Designing a minibinder against molybdenum cofactor guanylyltransferase

The chosen site on molybdenum cofactor guanylyltransferase mixes nonpolar side chains with acidic residues and exposed loop backbone. A binder must cover the nonpolar surface while compensating any polar groups it deprives of water. All structures and outcomes here come from computation, so real binding may differ.

Target sequence: MTAFTGVILAGGQGSRMGGQDKGLLIMRGEPLYQHVLQRLRPQVDIVLISANRNIDHYQLSGCQVVTDSIKDYPGPLAGMLSGLRNSPTEWVVFCACDTPNIPGDLVARLWQQRNNALVVWVKSSQRDHPTLALMNKAIADDLEAWLMRGERRLMQFMREHGGHSVSFSDPESAFSNINTPDDLVEQEKS

The starting design was a helical minibinder of 65 residues: IPDWLRRAPAGPIRELIRINADFLPLPPLRRFFEEQVRPRLEADAGDPAAAAALRESDRRLREAR

Predicted complex (target, then binder):
Amino acid sequence: MTAFTGVILAGGQGSRMGGQDKGLLIMRGEPLYQHVLQRLRPQVDIVLISANRNIDHYQLSGCQVVTDSIKDYPGPLAGMLSGLRNSPTEWVVFCACDTPNIPGDLVARLWQQRNNALVVWVKSSQRDHPTLALMNKAIADDLEAWLMRGERRLMQFMREHGGHSVSFSDPESAFSNINTPDDLVEQEKS
Amino acid sequence: IPDWLRRAPAGPIRELIRINADFLPLPPLRRFFEEQVRPRLEADAGDPAAAAALRESDRRLREAR
Repeated sequence: MTAFTGVILAGGQGSRMGGQDKGLLIMRGEPLYQHVLQRLRPQVDIVLISANRNIDHYQLSGCQVVTDSIKDYPGPLAGMLSGLRNSPTEWVVFCACDTPNIPGDLVARLWQQRNNALVVWVKSSQRDHPTLALMNKAIADDLEAWLMRGERRLMQFMREHGGHSVSFSDPESAFSNINTPDDLVEQEKS
Repeated sequence: IPDWLRRAPAGPIRELIRINADFLPLPPLRRFFEEQVRPRLEADAGDPAAAAALRESDRRLREAR
């Protein structure tokens, strides 16, 4: 039986640019990251939250909060590295905090269709979702080297290290990001 | 009142108010703040941090249209 760690990516790219901490936007009476947590927790053995701000808030979840070891790096790669390094399991699934409707069998489908790859990610009918990804801890040193060279493209990293997408036929709404007030209004209608 | 909100200290709630301030014109979010957040802070009226969070909540709701 394969054990999994889930990592919710709440740090965001260069959130020090004054962007909002999206994980704490309220949707239907709960912070966005809690919607992701509720859907991810049943699929994994343990959940970590990758965050660099509002740590005391994320700790209310009861999950361990991990911070980036590489300062001021834009994008999700630093949070992914921190997740890999702190994972108690070999296999780690990442979910962005702004995807509150992820499928209840996300991890199972990524696992079953990995075809011996150490990295796979979600592709919906409309696009790739590289922050919805399954990675083996063995790739952590390669990821760190990627970051230390100043490389920033997550999908390029994944492809160059033998990764491929896994197609999900679910409605596109399962993978929608919450970015704007209109997005929040649309979710309240559901 | 949601369990996470009931357990949250006043400082994190104040930050939550700041983070969501630009979205307070949205009726569902405004209603959540008026119906859930304000009463939670009022229940802790003796805590200076809760009083500060209440003042910030009231200011933000007044400024929102």

Every substitution was made in the binder, on the best design so far, and was judged against that design.

1. In the D22S, F32Q variant, predicted recognition of the target was far poorer. D22, in helix 2, had only grazed target Q20, whereas F32, in helix 3, had packed against target I26 and G29. The variant could not be placed reliably on the target. Trading an aromatic ring for a polar amide beside isoleucine plausibly removed useful burial, although the two substitutions were not separated. Both were discarded.

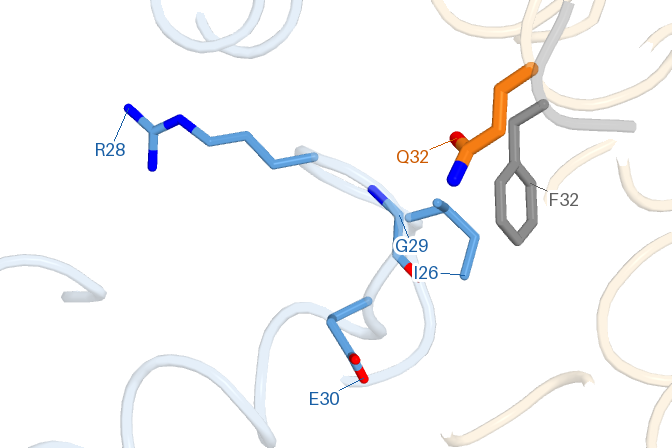
F32Q is shown with target I26, R28, G29 and E30, with the old side chain gray, the new one orange and target residues blue. Throughout, dashed lines are the polar contacts of just the one model drawn; the text follows the consensus of the predictions, so the two can differ.

2. With N20L, the modelled complex seemed much more loosely bound. N20, in helix 2, had hydrogen-bonded to the backbone of target L24 and I26 while resting against L25 and I26. Leucine is similar in size, but its side chain cannot form these bonds, which probably explains why no dependable binding geometry emerged. Nonpolar neighbors can disguise a polar requirement. N20 was retained.

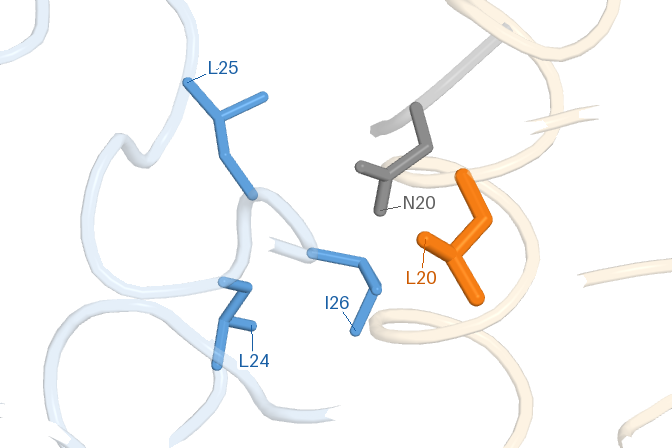
N20L is overlaid on the earlier design's pose beside target L24, L25 and I26.

3. Once W4Y was made, the predicted interaction was severely undermined. W4, in helix 1, had lain against target I26, P31, Q34 and H57 and hydrogen-bonded to the G29 backbone. The variant's position on the target was uncertain. The smaller ring may have given too little support in this particular design, and W4 stayed.

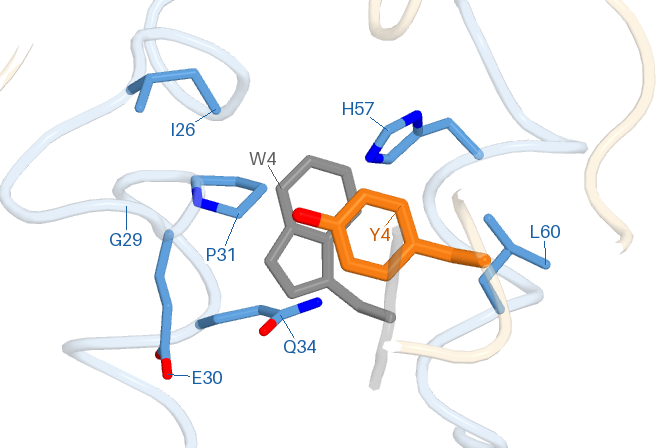
W4Y is overlaid on the earlier design's pose near target I26, G29, P31, Q34 and H57.

4. In the P12L variant, predicted recognition of the target was better. Proline, in helix 2, had scarcely reached target D56 and H57; leucine packed against both and against L60. Its longer nonpolar side chain probably covered surface that proline had left open. Binder F33 also gained contact with target I26, while binder R7 lost its hydrogen bond to the target L60 backbone. P12L was carried forward.

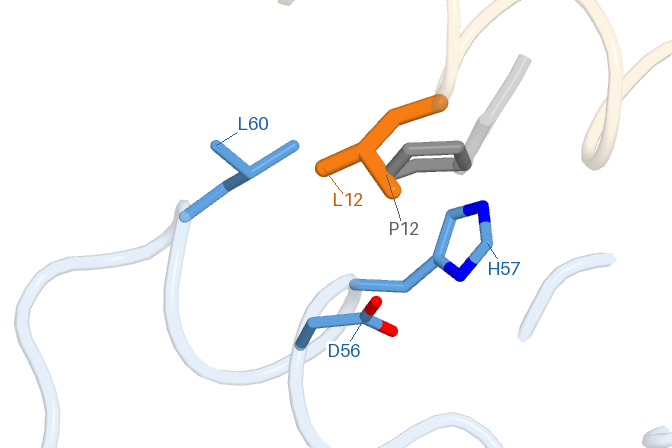
P12L is shown with target D56, H57 and L60.

5. With E15P and L29V, the modelled complex seemed more loosely bound. Proline removed an acidic helix 2 side chain from beside target D56, but only brushed target N54. In helix 3, L29 had packed on target I26, whereas valine barely reached I26 and L184. Thinner packing or proline's disturbance of the helix may have outweighed any relief of charge repulsion. Neither was kept.

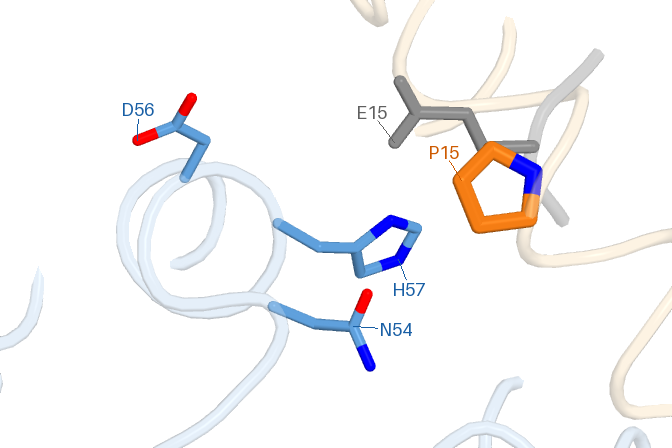
E15P is shown with target N54, D56 and H57.

6. Once L12K and E15Y were made, the predicted interaction was greatly weakened. K12 formed a salt bridge with target D56 and still touched H57, but gave up L60. Y15 replaced the like-charge pairing with a hydrogen bond to target N54 and packing on N54 and H57. Binder F33 left target I26. The new polar contacts may have been poor payment for lost nonpolar burial, since water competes for them. The pair was rejected.

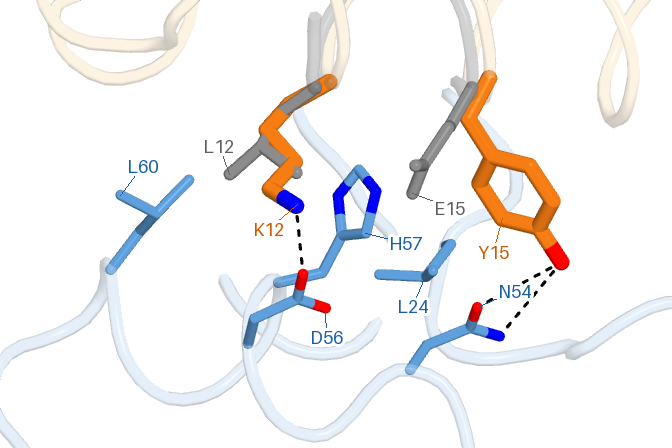
L12K and E15Y are shown with target L24, N54, D56, H57 and L60.

7. In the I19W variant, predicted recognition of the target was far poorer. I19, in helix 2, had packed on target L24. Tryptophan instead met target Q20, D21, R53 and N54, hydrogen-bonding to N54, and binder F33 again lost target I26. A bulky ring among polar residues may have cost more in displaced water than it returned in packing. I19 remained.

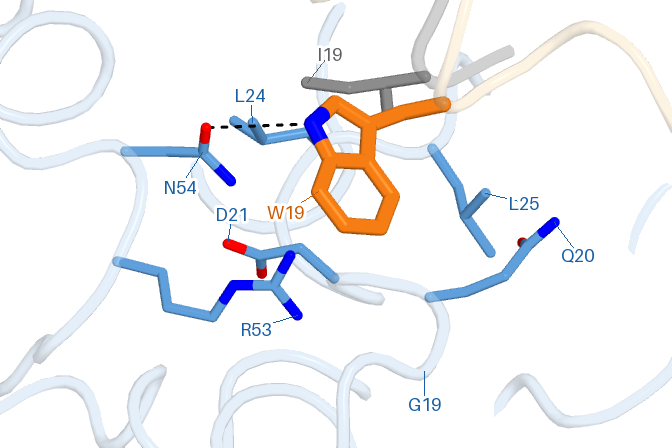
I19W is shown with target Q20, D21, L24, R53 and N54.

8. With W4Y and S57L, the modelled complex seemed more tightly bound. W4 had by now been packing on target I26, G29, E30 and P31. Tyrosine retained E30, P31 and the hydrogen bond to the G29 backbone, and binder R7 regained its bond to the target L60 backbone. Binder position 57, in helix 4, made no lasting target contact with either side chain. The contacts do not explain the contrast with trial 3, but the accompanying leucines at 12 and 57 may have changed what position 4 needed. Both substitutions were carried forward.

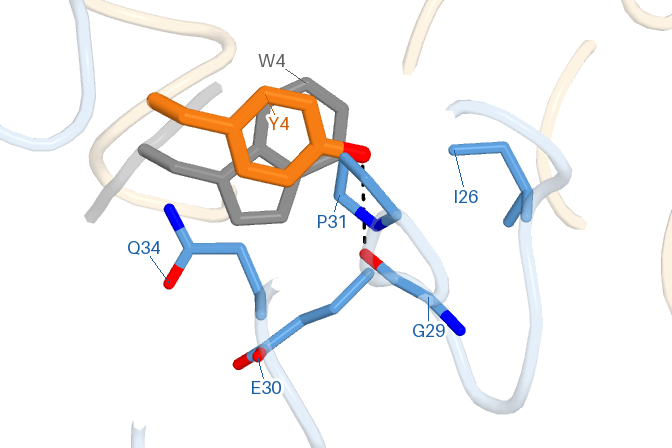
W4Y is shown with target I26, G29, E30, P31 and Q34.

9. Once A45P was made, the predicted interaction was essentially preserved. Neither residue at this loop position made steady contact with the target, and the loop apparently tolerated proline's rigidity. With no clear gain, A45 stayed.

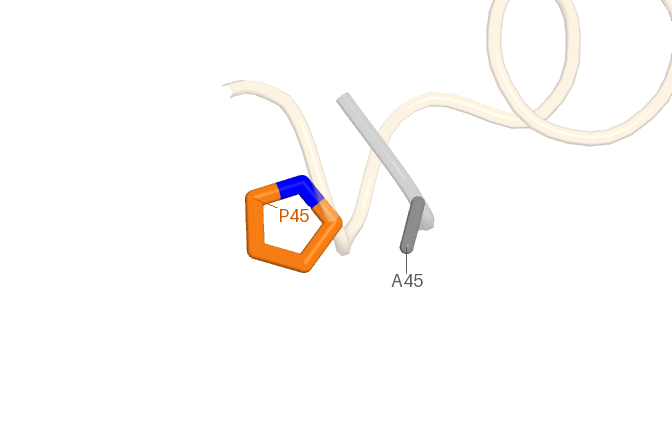
A45P is shown with no target residue close enough to be drawn.

10. In the Y4W, L26I, F32Y variant, predicted recognition of the target was poorer. W4 kept the bond to the target G29 backbone but exchanged target E30 for I26. In helix 3, isoleucine at binder position 26 held target L184 and V185 but lost P181. Y32 retained phenylalanine's packing and added its own bond to the G29 backbone. Reduced coverage of P181 may have mattered, but no single substitution could be blamed. All were dropped.

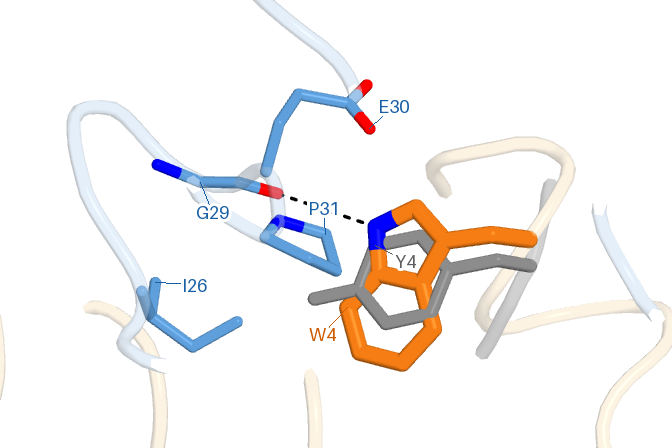
Y4W is shown with target I26, G29, E30 and P31.

11. With L26M and F32M, the modelled complex seemed much more loosely bound. M26 also lost target P181, while M32 still touched target I26 and G29. Binder Y4 shifted its hydrogen bond from the target G29 backbone to that of H57, and binder F33 left target I26. Flexible methionines may have supported the interface less firmly than leucine and an aromatic ring. Neither was kept.

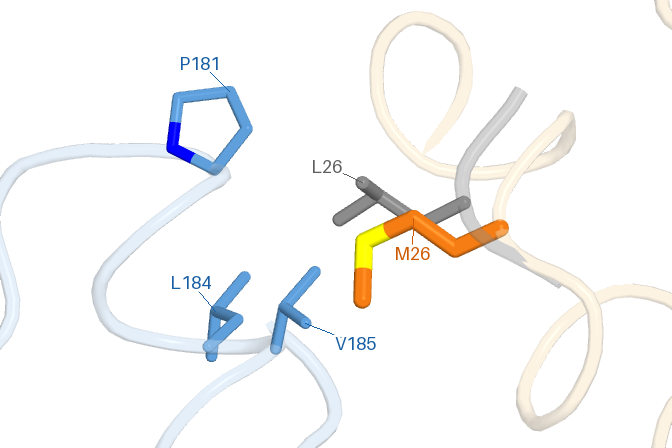
L26M is shown with target P181, L184 and V185.

12. Once F23V, P28L and F32W were made, the predicted interaction was strengthened. In helix 2, V23 kept target L25 and P181, released L184, and added M17 and Q20. In helix 3, L28 extended proline's contact with target E188 to L184 and V185. W32 stayed on target I26 but left G29, and binder Y4 gained packing on both. Binder L26 lost target P181 and V185, so its contact with P181 was evidently dispensable in this arrangement. The gain probably reflected collective repacking, and all three substitutions were carried forward.

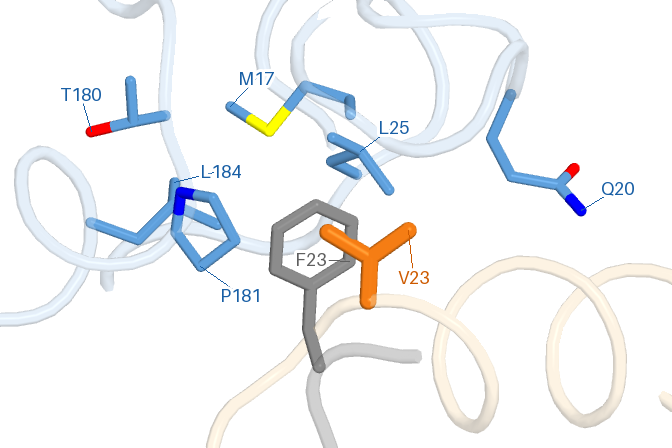
F23V is shown with target M17, Q20, L25, P181 and L184.

13. In the Y4W, L12G variant, predicted recognition of the target was poorer. W4 packed on target I26, E30, P31 and Q34 but lacked the bond to the G29 backbone. Glycine gave up leucine's contacts with target D56, H57 and L60, and binder E15 lost a hydrogen bond to target H57. Either change could have contributed, and both were discarded.

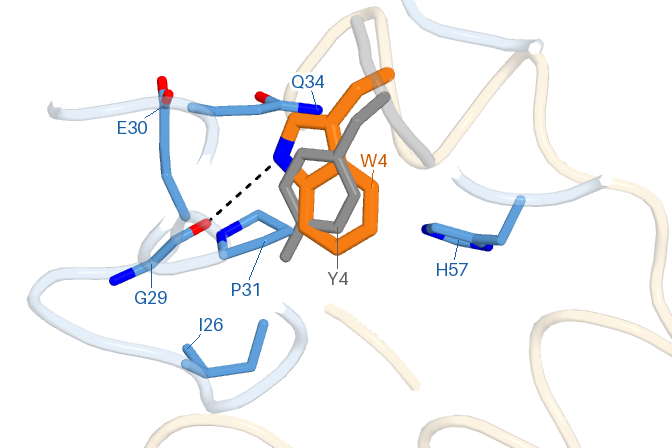
Y4W is shown with target I26, G29, E30, P31, Q34 and H57.

14. With I19R, the modelled complex seemed more loosely bound. I19 now rested on target Q20; arginine kept that contact and hydrogen-bonded to target N54. However, binder L16 lost target L24, binder Y4 lost its packing on target G29, and binder D22 lost a bond to target Q20. As with tryptophan, the larger side chain may have unsettled other contacts. I19 was retained.

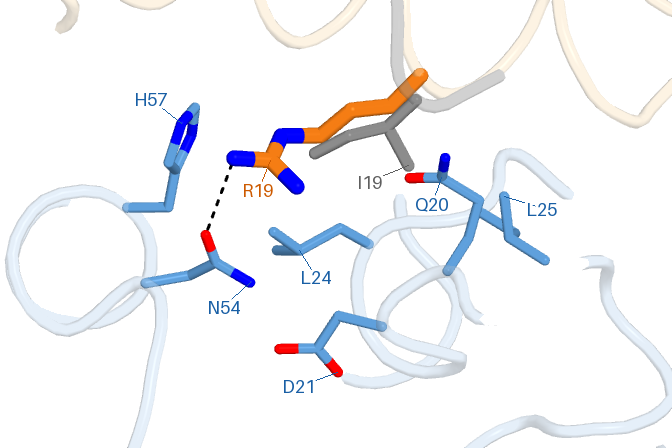
I19R is shown with target Q20, D21, L24 and N54.

15. Once R31E was made, the predicted interaction was about as strong as before. In helix 3, a salt bridge with target E188 became a pairing of like charges. The indifference to this reversal suggests that the bridge contributed little, perhaps because water screened it. R31 stayed.

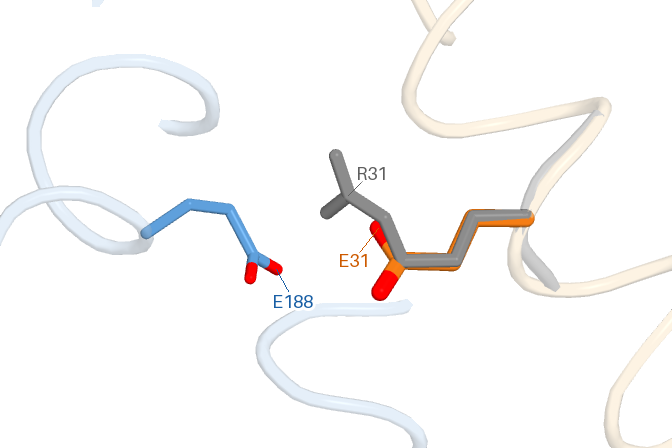
R31E is shown with target E188.

The best design overall came from trial 12 and carried W4Y, P12L, F23V, P28L, F32W and S57L. Its interface was modelled with confidence, and it was predicted to bind far better than the starting design.

Final sequence: IPDYLRRAPAGLIRELIRINADVLPLPLLRRWFEEQVRPRLEADAGDPAAAAALRELDRRLREAR

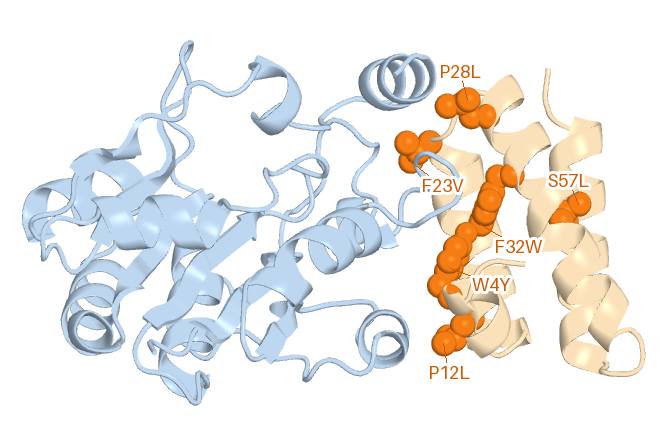
The final complex is shown with the target pale blue, the binder pale orange, and side chains that differ from the start as orange spheres.

For this target, the predictions favor nonpolar packing organized around hydrogen bonds to loop backbone. Binder position 20 called for asparagine, bonded to target L24 and I26. Position 4 suited an aromatic residue bonded to target G29, with tyrosine favored only in the company of L12 and L57. Leucine at 12 covered target D56, H57 and L60. As a group, compact V23, L28 and aromatic W32 covered target L25, I26, P181, L184 and V185. The predictions argue against leucine at 20 and tryptophan or arginine at 19 and, less directly, against lysine or glycine at 12 and nonaromatic residues at 32. They give little reason to sacrifice packing for a salt bridge to target D56 or E188, or for a hydrogen bond to target N54.